Designing a minibinder against Paenibacillus precorrin-2 dehydrogenase

Target sequence: MAVYLPVMLDVRGKHCVVVGGGKVAERKTLGLLEAGAAVTVISPALTPQLSELSEQASIVWLNRIYAPGDARGAFLVYAATDDPAVNVEVAREVDSLGVPVNVGSDAEAGSFITPGVLRRGRLTVAVSTSGSGPGIAAKITKLLEETLGEEYEAYLDFLYKMRQEIKRREPLPEARKTLLKRLGTLSVLDEIRMGTFTEWDSEQIGTWIAQHREE

Starting binder sequence: MKLELEIEADDAEELKELAEELRKELEGVDDLEEAIRKILRLFAKFFEKNADKDFAIIVVLSIDEGTLTITFYLVLQDDNGKTEPAQVRIKEKS

In silico complex, binder last:
Amino acid sequence: MAVYLPVMLDVRGKHCVVVGGGKVAERKTLGLLEAGAAVTVISPALTPQLSELSEQASIVWLNRIYAPGDARGAFLVYAATDDPAVNVEVAREVDSLGVPVNVGSDAEAGSFITPGVLRRGRLTVAVSTSGSGPGIAAKITKLLEETLGEEYEAYLDFLYKMRQEIKRREPLPEARKTLLKRLGTLSVLDEIRMGTFTEWDSEQIGTWIAQHREE
Amino acid sequence: MKLELEIEADDAEELKELAEELRKELEGVDDLEEAIRKILRLFAKFFEKNADKDFAIIVVLSIDEGTLTITFYLVLQDDNGKTEPAQVRIKEKS
Repeated sequence: MAVYLPVMLDVRGKHCVVVGGGKVAERKTLGLLEAGAAVTVISPALTPQLSELSEQASIVWLNRIYAPGDARGAFLVYAATDDPAVNVEVAREVDSLGVPVNVGSDAEAGSFITPGVLRRGRLTVAVSTSGSGPGIAAKITKLLEETLGEEYEAYLDFLYKMRQEIKRREPLPEARKTLLKRLGTLSVLDEIRMGTFTEWDSEQIGTWIAQHREE
Repeated sequence: MKLELEIEADDAEELKELAEELRKELEGVDDLEEAIRKILRLFAKFFEKNADKDFAIIVVLSIDEGTLTITFYLVLQDDNGKTEPAQVRIKEKS
């Protein structure tokens, strides 16, 4: 059984290749674009959404099948055609070029896997089963949703804003330290969960800083 | 014992505090769901204290010779680069 090195890859501006033009290729392409990659899709046919992305110049479309050498210099490749045997053969060629390749239909044929991802703004949660049964993965996903629900996006965003405003408005290091510690005592997460939270404006932020900067 | 726990953290003060809290809260815990909930709650508190950074939790599950291993990697990105500040591993033997 393969032992994977878990990593967070920064693909912004990196050339990534998707081989295939179906729904699987579409999902991979959208994920790469969300992460800021420069995406080339190689396929004789595209879904309507991939076609629209090509027309908008959001991706580069090579309207043909994969050819040896197409992945040279790519940061990574997804072999995502509808034919598992084609995916394995593409993966072998890509691997011979020294390029990381994902084969979703056969993880053993590739050199990396893509886990399930939950995003909560500044928080990313990735769950990889590494061949474990779907029951355990579903249980962990449920626990993640219970503990780090969608409300965490707004909450962490608020905390980020507050930390930036404290840095900007409070010049004294000890007062900053006190304010940062006291952020943890706010009931904002509970307010978000109850639907009673309203974003703080500049005056509210300033008032809170003035009230809590000492002790 | 049904659950075995391994906790590793980098040397930074806040990470040592997280590791100590993890060890304390998970001591004597023999229920997998309870252990996972406690880990996630402590990670949530850590995110609150470090909200000026981006975060990732990477959860890796594996089964080897009847042992389920769940590894939680806590990864953050700060101004100086990405780090993997803590890791918690739970092993449940059949």

Every structure and binding outcome described here is a computational prediction, not a measurement.

What happens with F47W, in the binder's second helix?

Prediction: The modelled interface deteriorates. F47 rests against target L123 and L148, while tryptophan keeps L123 and trades L148 for L156. The larger ring probably fits less well among these leucines. The starting design remains the running best.

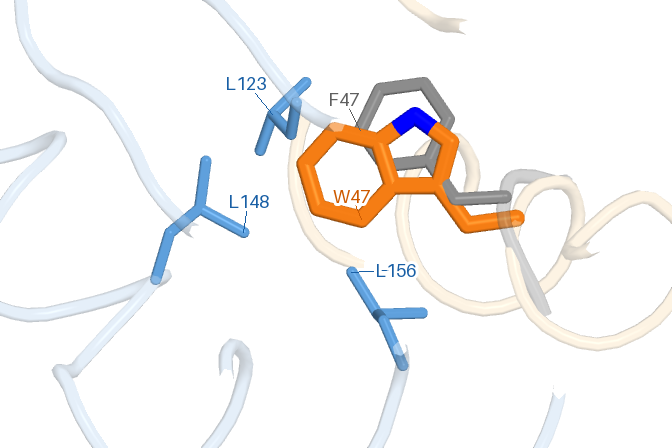
F47W beside target L123, L148 and L156, with the old side chain gray, the new one orange and target residues blue. Only one of the repeated predictions is pictured each time, with dashes for its possible hydrogen bonds; the discussion ignores those that don't recur across predictions.

How does R41K, earlier in that helix, fare?

Prediction: Binding is predicted to stay about the same. Both positive side chains only graze target T147. Binder E48 loses a backbone hydrogen bond with target R163, at no evident cost. The change is not kept.

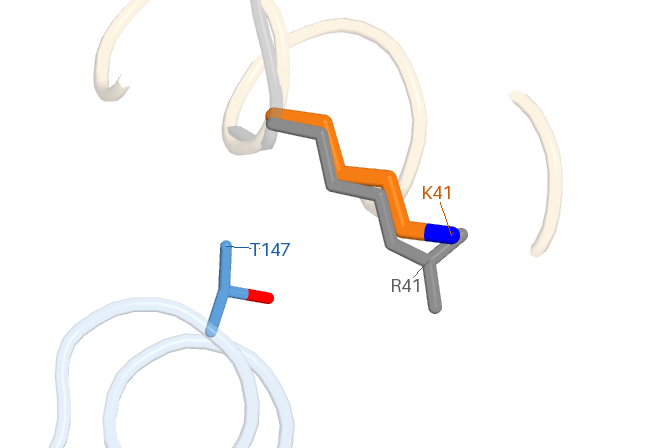
R41K near target T147.

What about A51W, in the loop after the helix?

Prediction: This candidate is predicted to bind worse and is dropped. Alanine touches target L159. Tryptophan also reaches R163, L180 and L183 and hydrogen-bonds to the L180 backbone. However, binder E48 loses target L159, and both E48 and K49 lose backbone hydrogen bonds with R163, so the bulky ring may be displacing its neighbours.

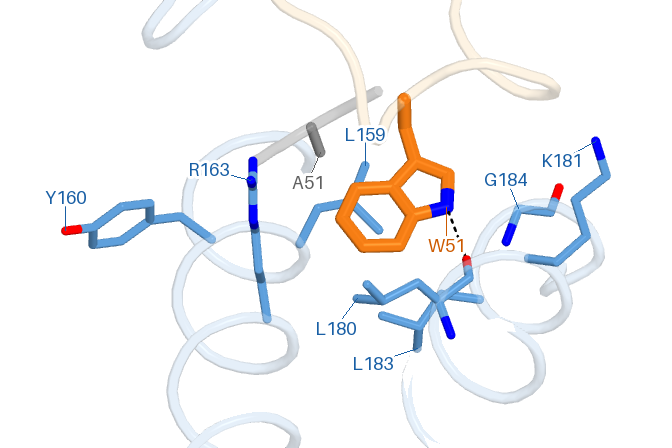
A51W among target L159, R163, L180 and L183.

What does R37K/I63H/K82Y do?

Prediction: The combination is predicted to be harmless, and the running best stays. In the helix, K37 still touches target L143 but lacks arginine's salt bridge to E146. On the binder's strands, H63 has less contact with target S132 than isoleucine does, while Y82 settles against M8, which lysine only brushes. These effects may be small or may cancel.

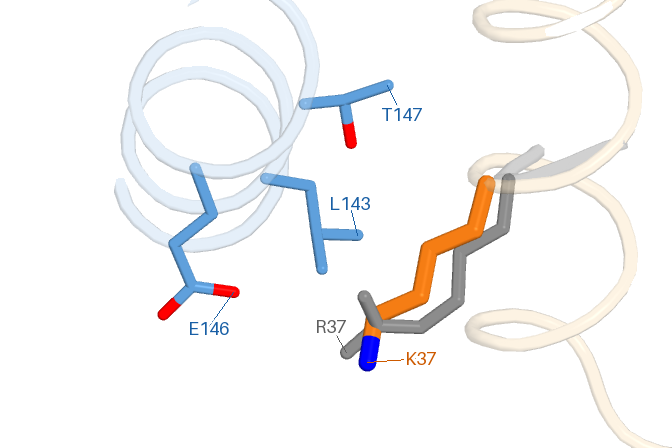
R37K beside target L143, E146 and T147.

How about A56E, in the binder's second strand?

Prediction: The modelled interface is about as good as before, so alanine stays. It sits against target M8 and T124, whereas glutamate only skims them and L123. Nearby, binder E48 exchanges target L159 for L189 and A51 gains L183, which may compensate.

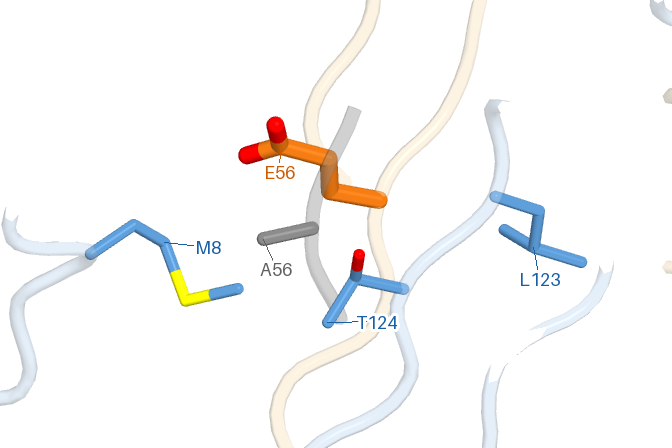
A56E near target M8, L123 and T124.

What comes of I63E, farther along that strand?

Prediction: Predicted binding hardly moves, and the change is left behind. Isoleucine lies against target S132, while glutamate makes only glancing contact with S132 and M1. With histidine also tolerated in a combination, this position seems undemanding.

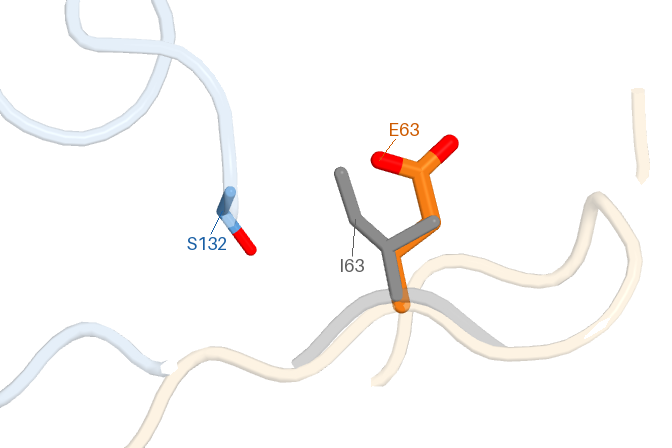
I63E near target S132.

What happens with F47Y/I70K/E84D?

Prediction: The candidate is predicted to bind far worse and is discarded. Y47 leaves target L123 and L148 for L156. In the third strand, K70 loses isoleucine's contact with target I140, while position 84 has no steady contact either way. Binder F55 also loses its backbone hydrogen bonds to target R122 and T124. Bringing a hydroxyl and a charge to hydrophobic surfaces plausibly hurts, but no single change can be blamed.

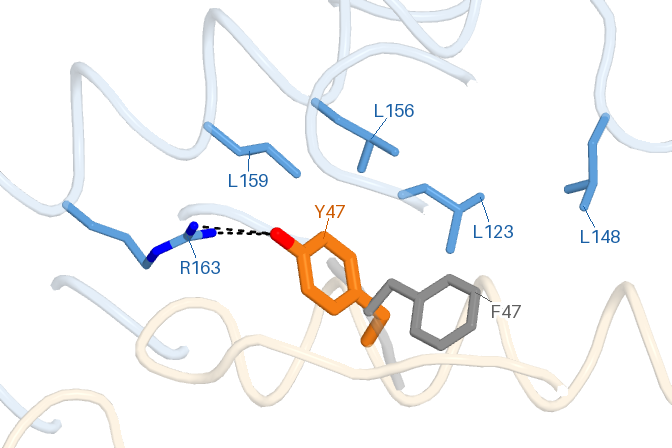
F47Y among target L123, L148, L156, L159 and R163.

How does F55L, in the second strand, fare?

Prediction: It is predicted to be harmless, with no gain to carry forward. Like phenylalanine, leucine touches target L123 and makes backbone hydrogen bonds with R122 and T124. Those bonds need no aromatic ring, which may explain the tolerance.

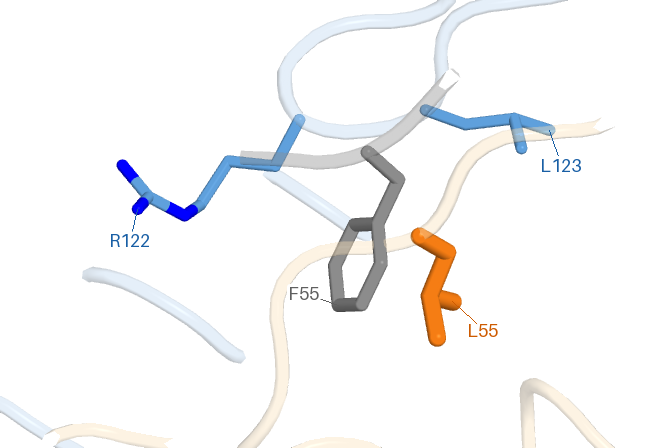
F55L beside target R122 and L123.

What does E48N/K53R/V59Y do?

Prediction: The modelled interface deteriorates sharply, and the running best stands. At the helix's end, N48 keeps target Y155 but loses L159 and the backbone hydrogen bond with R163. In the loop, R53 loses lysine's faint contact with target R122. Y59 retains valine's strand pairing and its contacts with target V127 and I140, and adds L144, but neighbouring binder I58 loses M8. Tyrosine may crowd the strand, though its effect is not isolated.

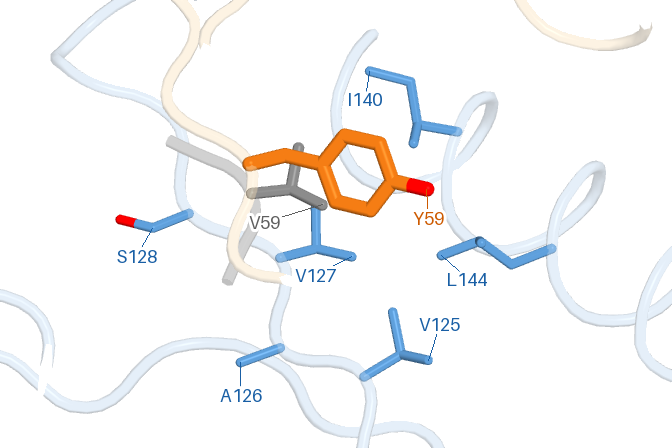
V59Y among target A126, V127, S128, I140 and L144.

What about L68W, in the third strand?

Prediction: No real change in binding is expected, so leucine stays. Both side chains lean on target I136, and binder I70 now touches it too. There appears to be room for a ring here, but little reward.

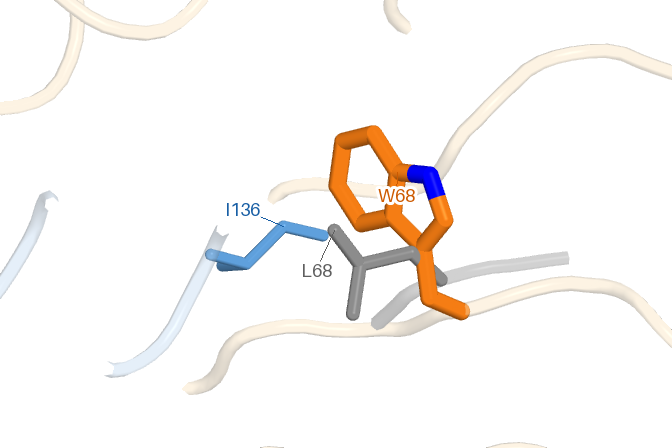
L68W beside target I136.

What comes of I36E/E48L/I70A?

Prediction: The set is predicted to be very harmful and is rejected. The binder can no longer be placed reliably, so its new contacts are unknown. In the running best, I36 touches target L143, E48 touches Y155 and L159, and I70 touches I140. Charging one hydrophobic residue and shrinking another could undermine both the interface and the binder's fold.

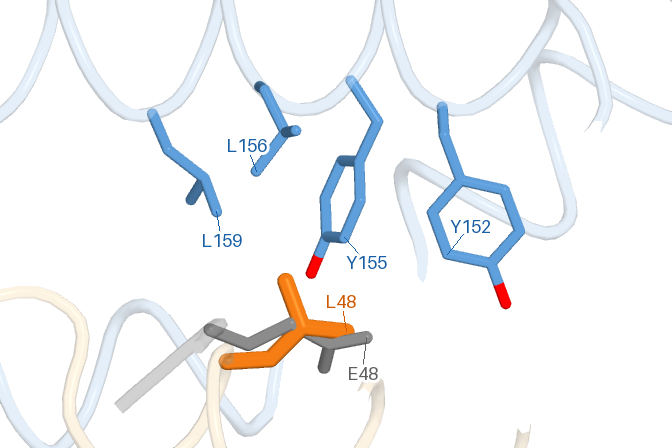
E48L with target Y152, Y155, L156 and L159.

How does the loop respond to A51E?

Prediction: The modelled interface deteriorates, and alanine remains. Glutamate extends beyond target L159 to L156, Y160 and R163, but forms no salt bridge. Its charge is probably unwelcome in these largely hydrophobic surroundings. As with tryptophan, touching more of the target does not mean fitting better.

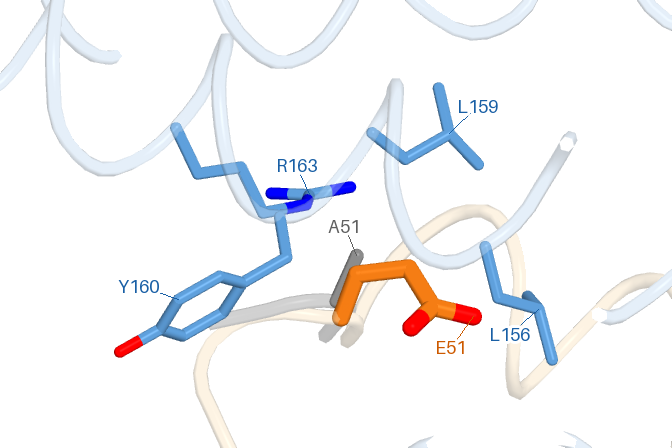
A51E among target L156, L159, Y160 and R163.

What does K53R do by itself?

Prediction: This loop change is predicted to be neutral and is not kept. Lysine just brushes target R122, and arginine finds no steady partner. That suggests the setback with E48N/K53R/V59Y comes from one or both of the other changes.

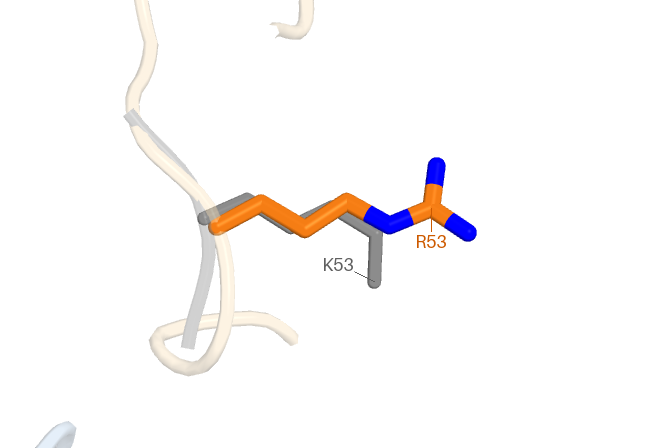
K53R, with no target residue close enough to be drawn.

What happens with L40R/A44G/A56G?

Prediction: Binding is predicted to be far worse, with no trustworthy placement of the binder, so the set is dropped. In the running best, helix residue L40 lies against target L143, L144 and T147, A44 against Y152, and strand residue A56 against M8 and T124. Arginine brings charge to a hydrophobic patch, and glycines can loosen helices and strands. Any of these could contribute.

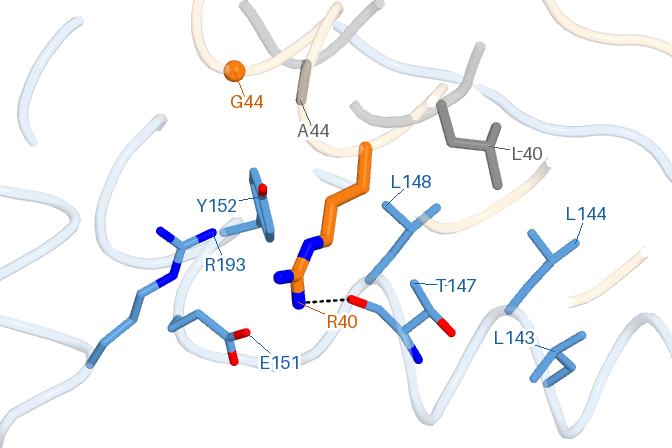
L40R and A44G with target L143, L144, T147, L148 and Y152.

How does F47I fare?

Prediction: The modelled interface improves, and this candidate becomes the running best. Isoleucine keeps target L123 and trades L148 for L156. Binder E48 gains target Y152 and D52 gains a salt bridge with R163, while A44 loses Y152 and F55 loses L123. Tryptophan makes the same leucine trade with the opposite result, so the advantage probably lies in isoleucine's compact, aliphatic shape.

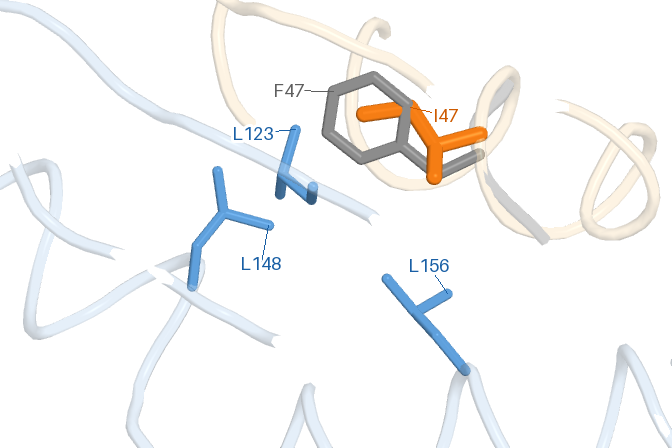
F47I beside target L123, L148 and L156.

What does I58R, in the second strand, do to this design?

Prediction: It is predicted to be very harmful, so I58 stays. Isoleucine touches target P6 and M8, but arginine keeps only P6. Binder F55 loses its backbone hydrogen bonds to target R122 and T124, and L40 loses L143. A long, charged side chain on this nonpolar patch seems to unsettle the strand pairing and even the helix.

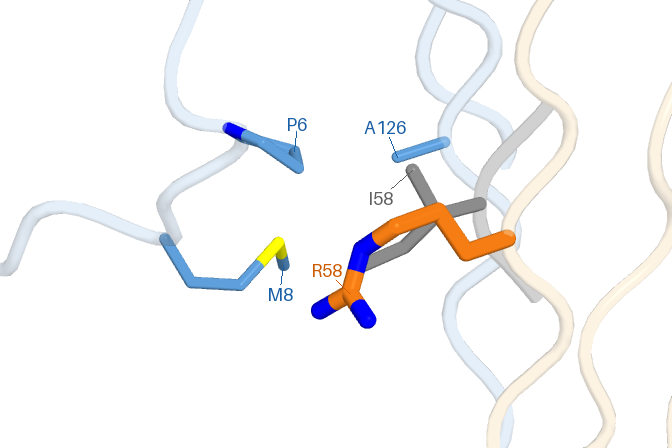
I58R beside target P6, M8 and A126.

What comes of A51P/V59I/L61A?

Prediction: The candidate is predicted to bind better, and all three changes are carried forward. In the loop, P51 keeps target L159, adds L183 and G184, and has a backbone hydrogen bond with R163. I59 preserves the strand pairing with target A126 and S128 and the contacts with V127 and I140, and also reaches L144. A61 keeps target S128 and T129 but gives up S130, S132, I136 and I140. Proline may steady the loop, and isoleucine may fill space without tyrosine's bulk, but the credit cannot be divided.

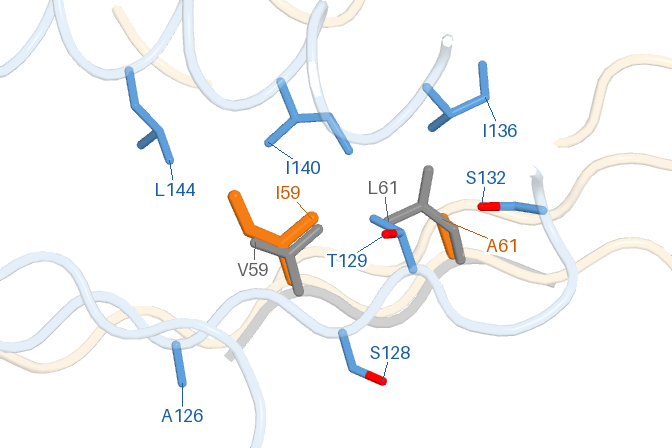
L61A and V59I among target A126, S128, T129, I136, I140 and L144.

The best design overall carries F47I/A51P/V59I/L61A. It is predicted to bind far better than the starting design, and its interface is modelled with confidence.

Final binder sequence: MKLELEIEADDAEELKELAEELRKELEGVDDLEEAIRKILRLFAKFIEKNPDKDFAIIIVASIDEGTLTITFYLVLQDDNGKTEPAQVRIKEKS

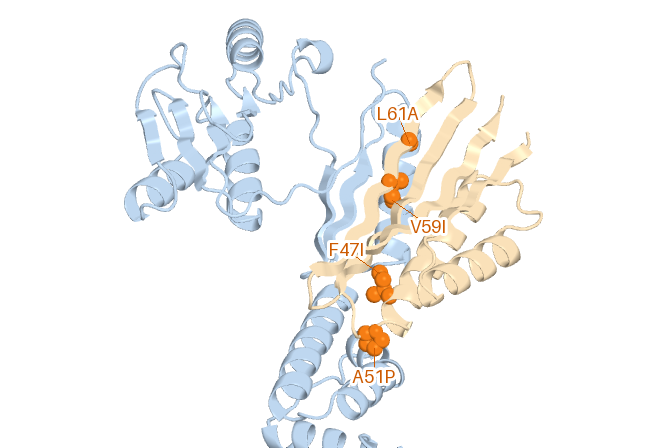
The whole final complex, with the target pale blue, the binder pale orange and side chains that differ from the start as orange spheres.

So what does this target want from a binder? The predictions favor a strand whose backbone, at binder positions 57, 59 and 61, pairs with target T124, A126 and S128. Hydrophobic side chains accompany that pairing: I57 against target L123 and V125, I58 against P6 and M8, and I59 against V127, I140 and L144. Alongside, they favor a helix that presents I36 and L40 to the patch around target L143 and a compact aliphatic residue at 47 to L123. In the following loop, a small nonpolar residue at 51 suits target L159.

The predictions argue against tryptophan at binder position 47, tryptophan or glutamate at 51, and arginine at 58. Charges at 36, 40 and 70 and tyrosine at 47 or 59 are also suspect, though they appear only in combinations. Positions 41, 53, 55, 56, 63 and 68 tolerate the single changes tried without predicted gain, so well-fitted hydrophobic contacts and intact strand pairing deserve attention first.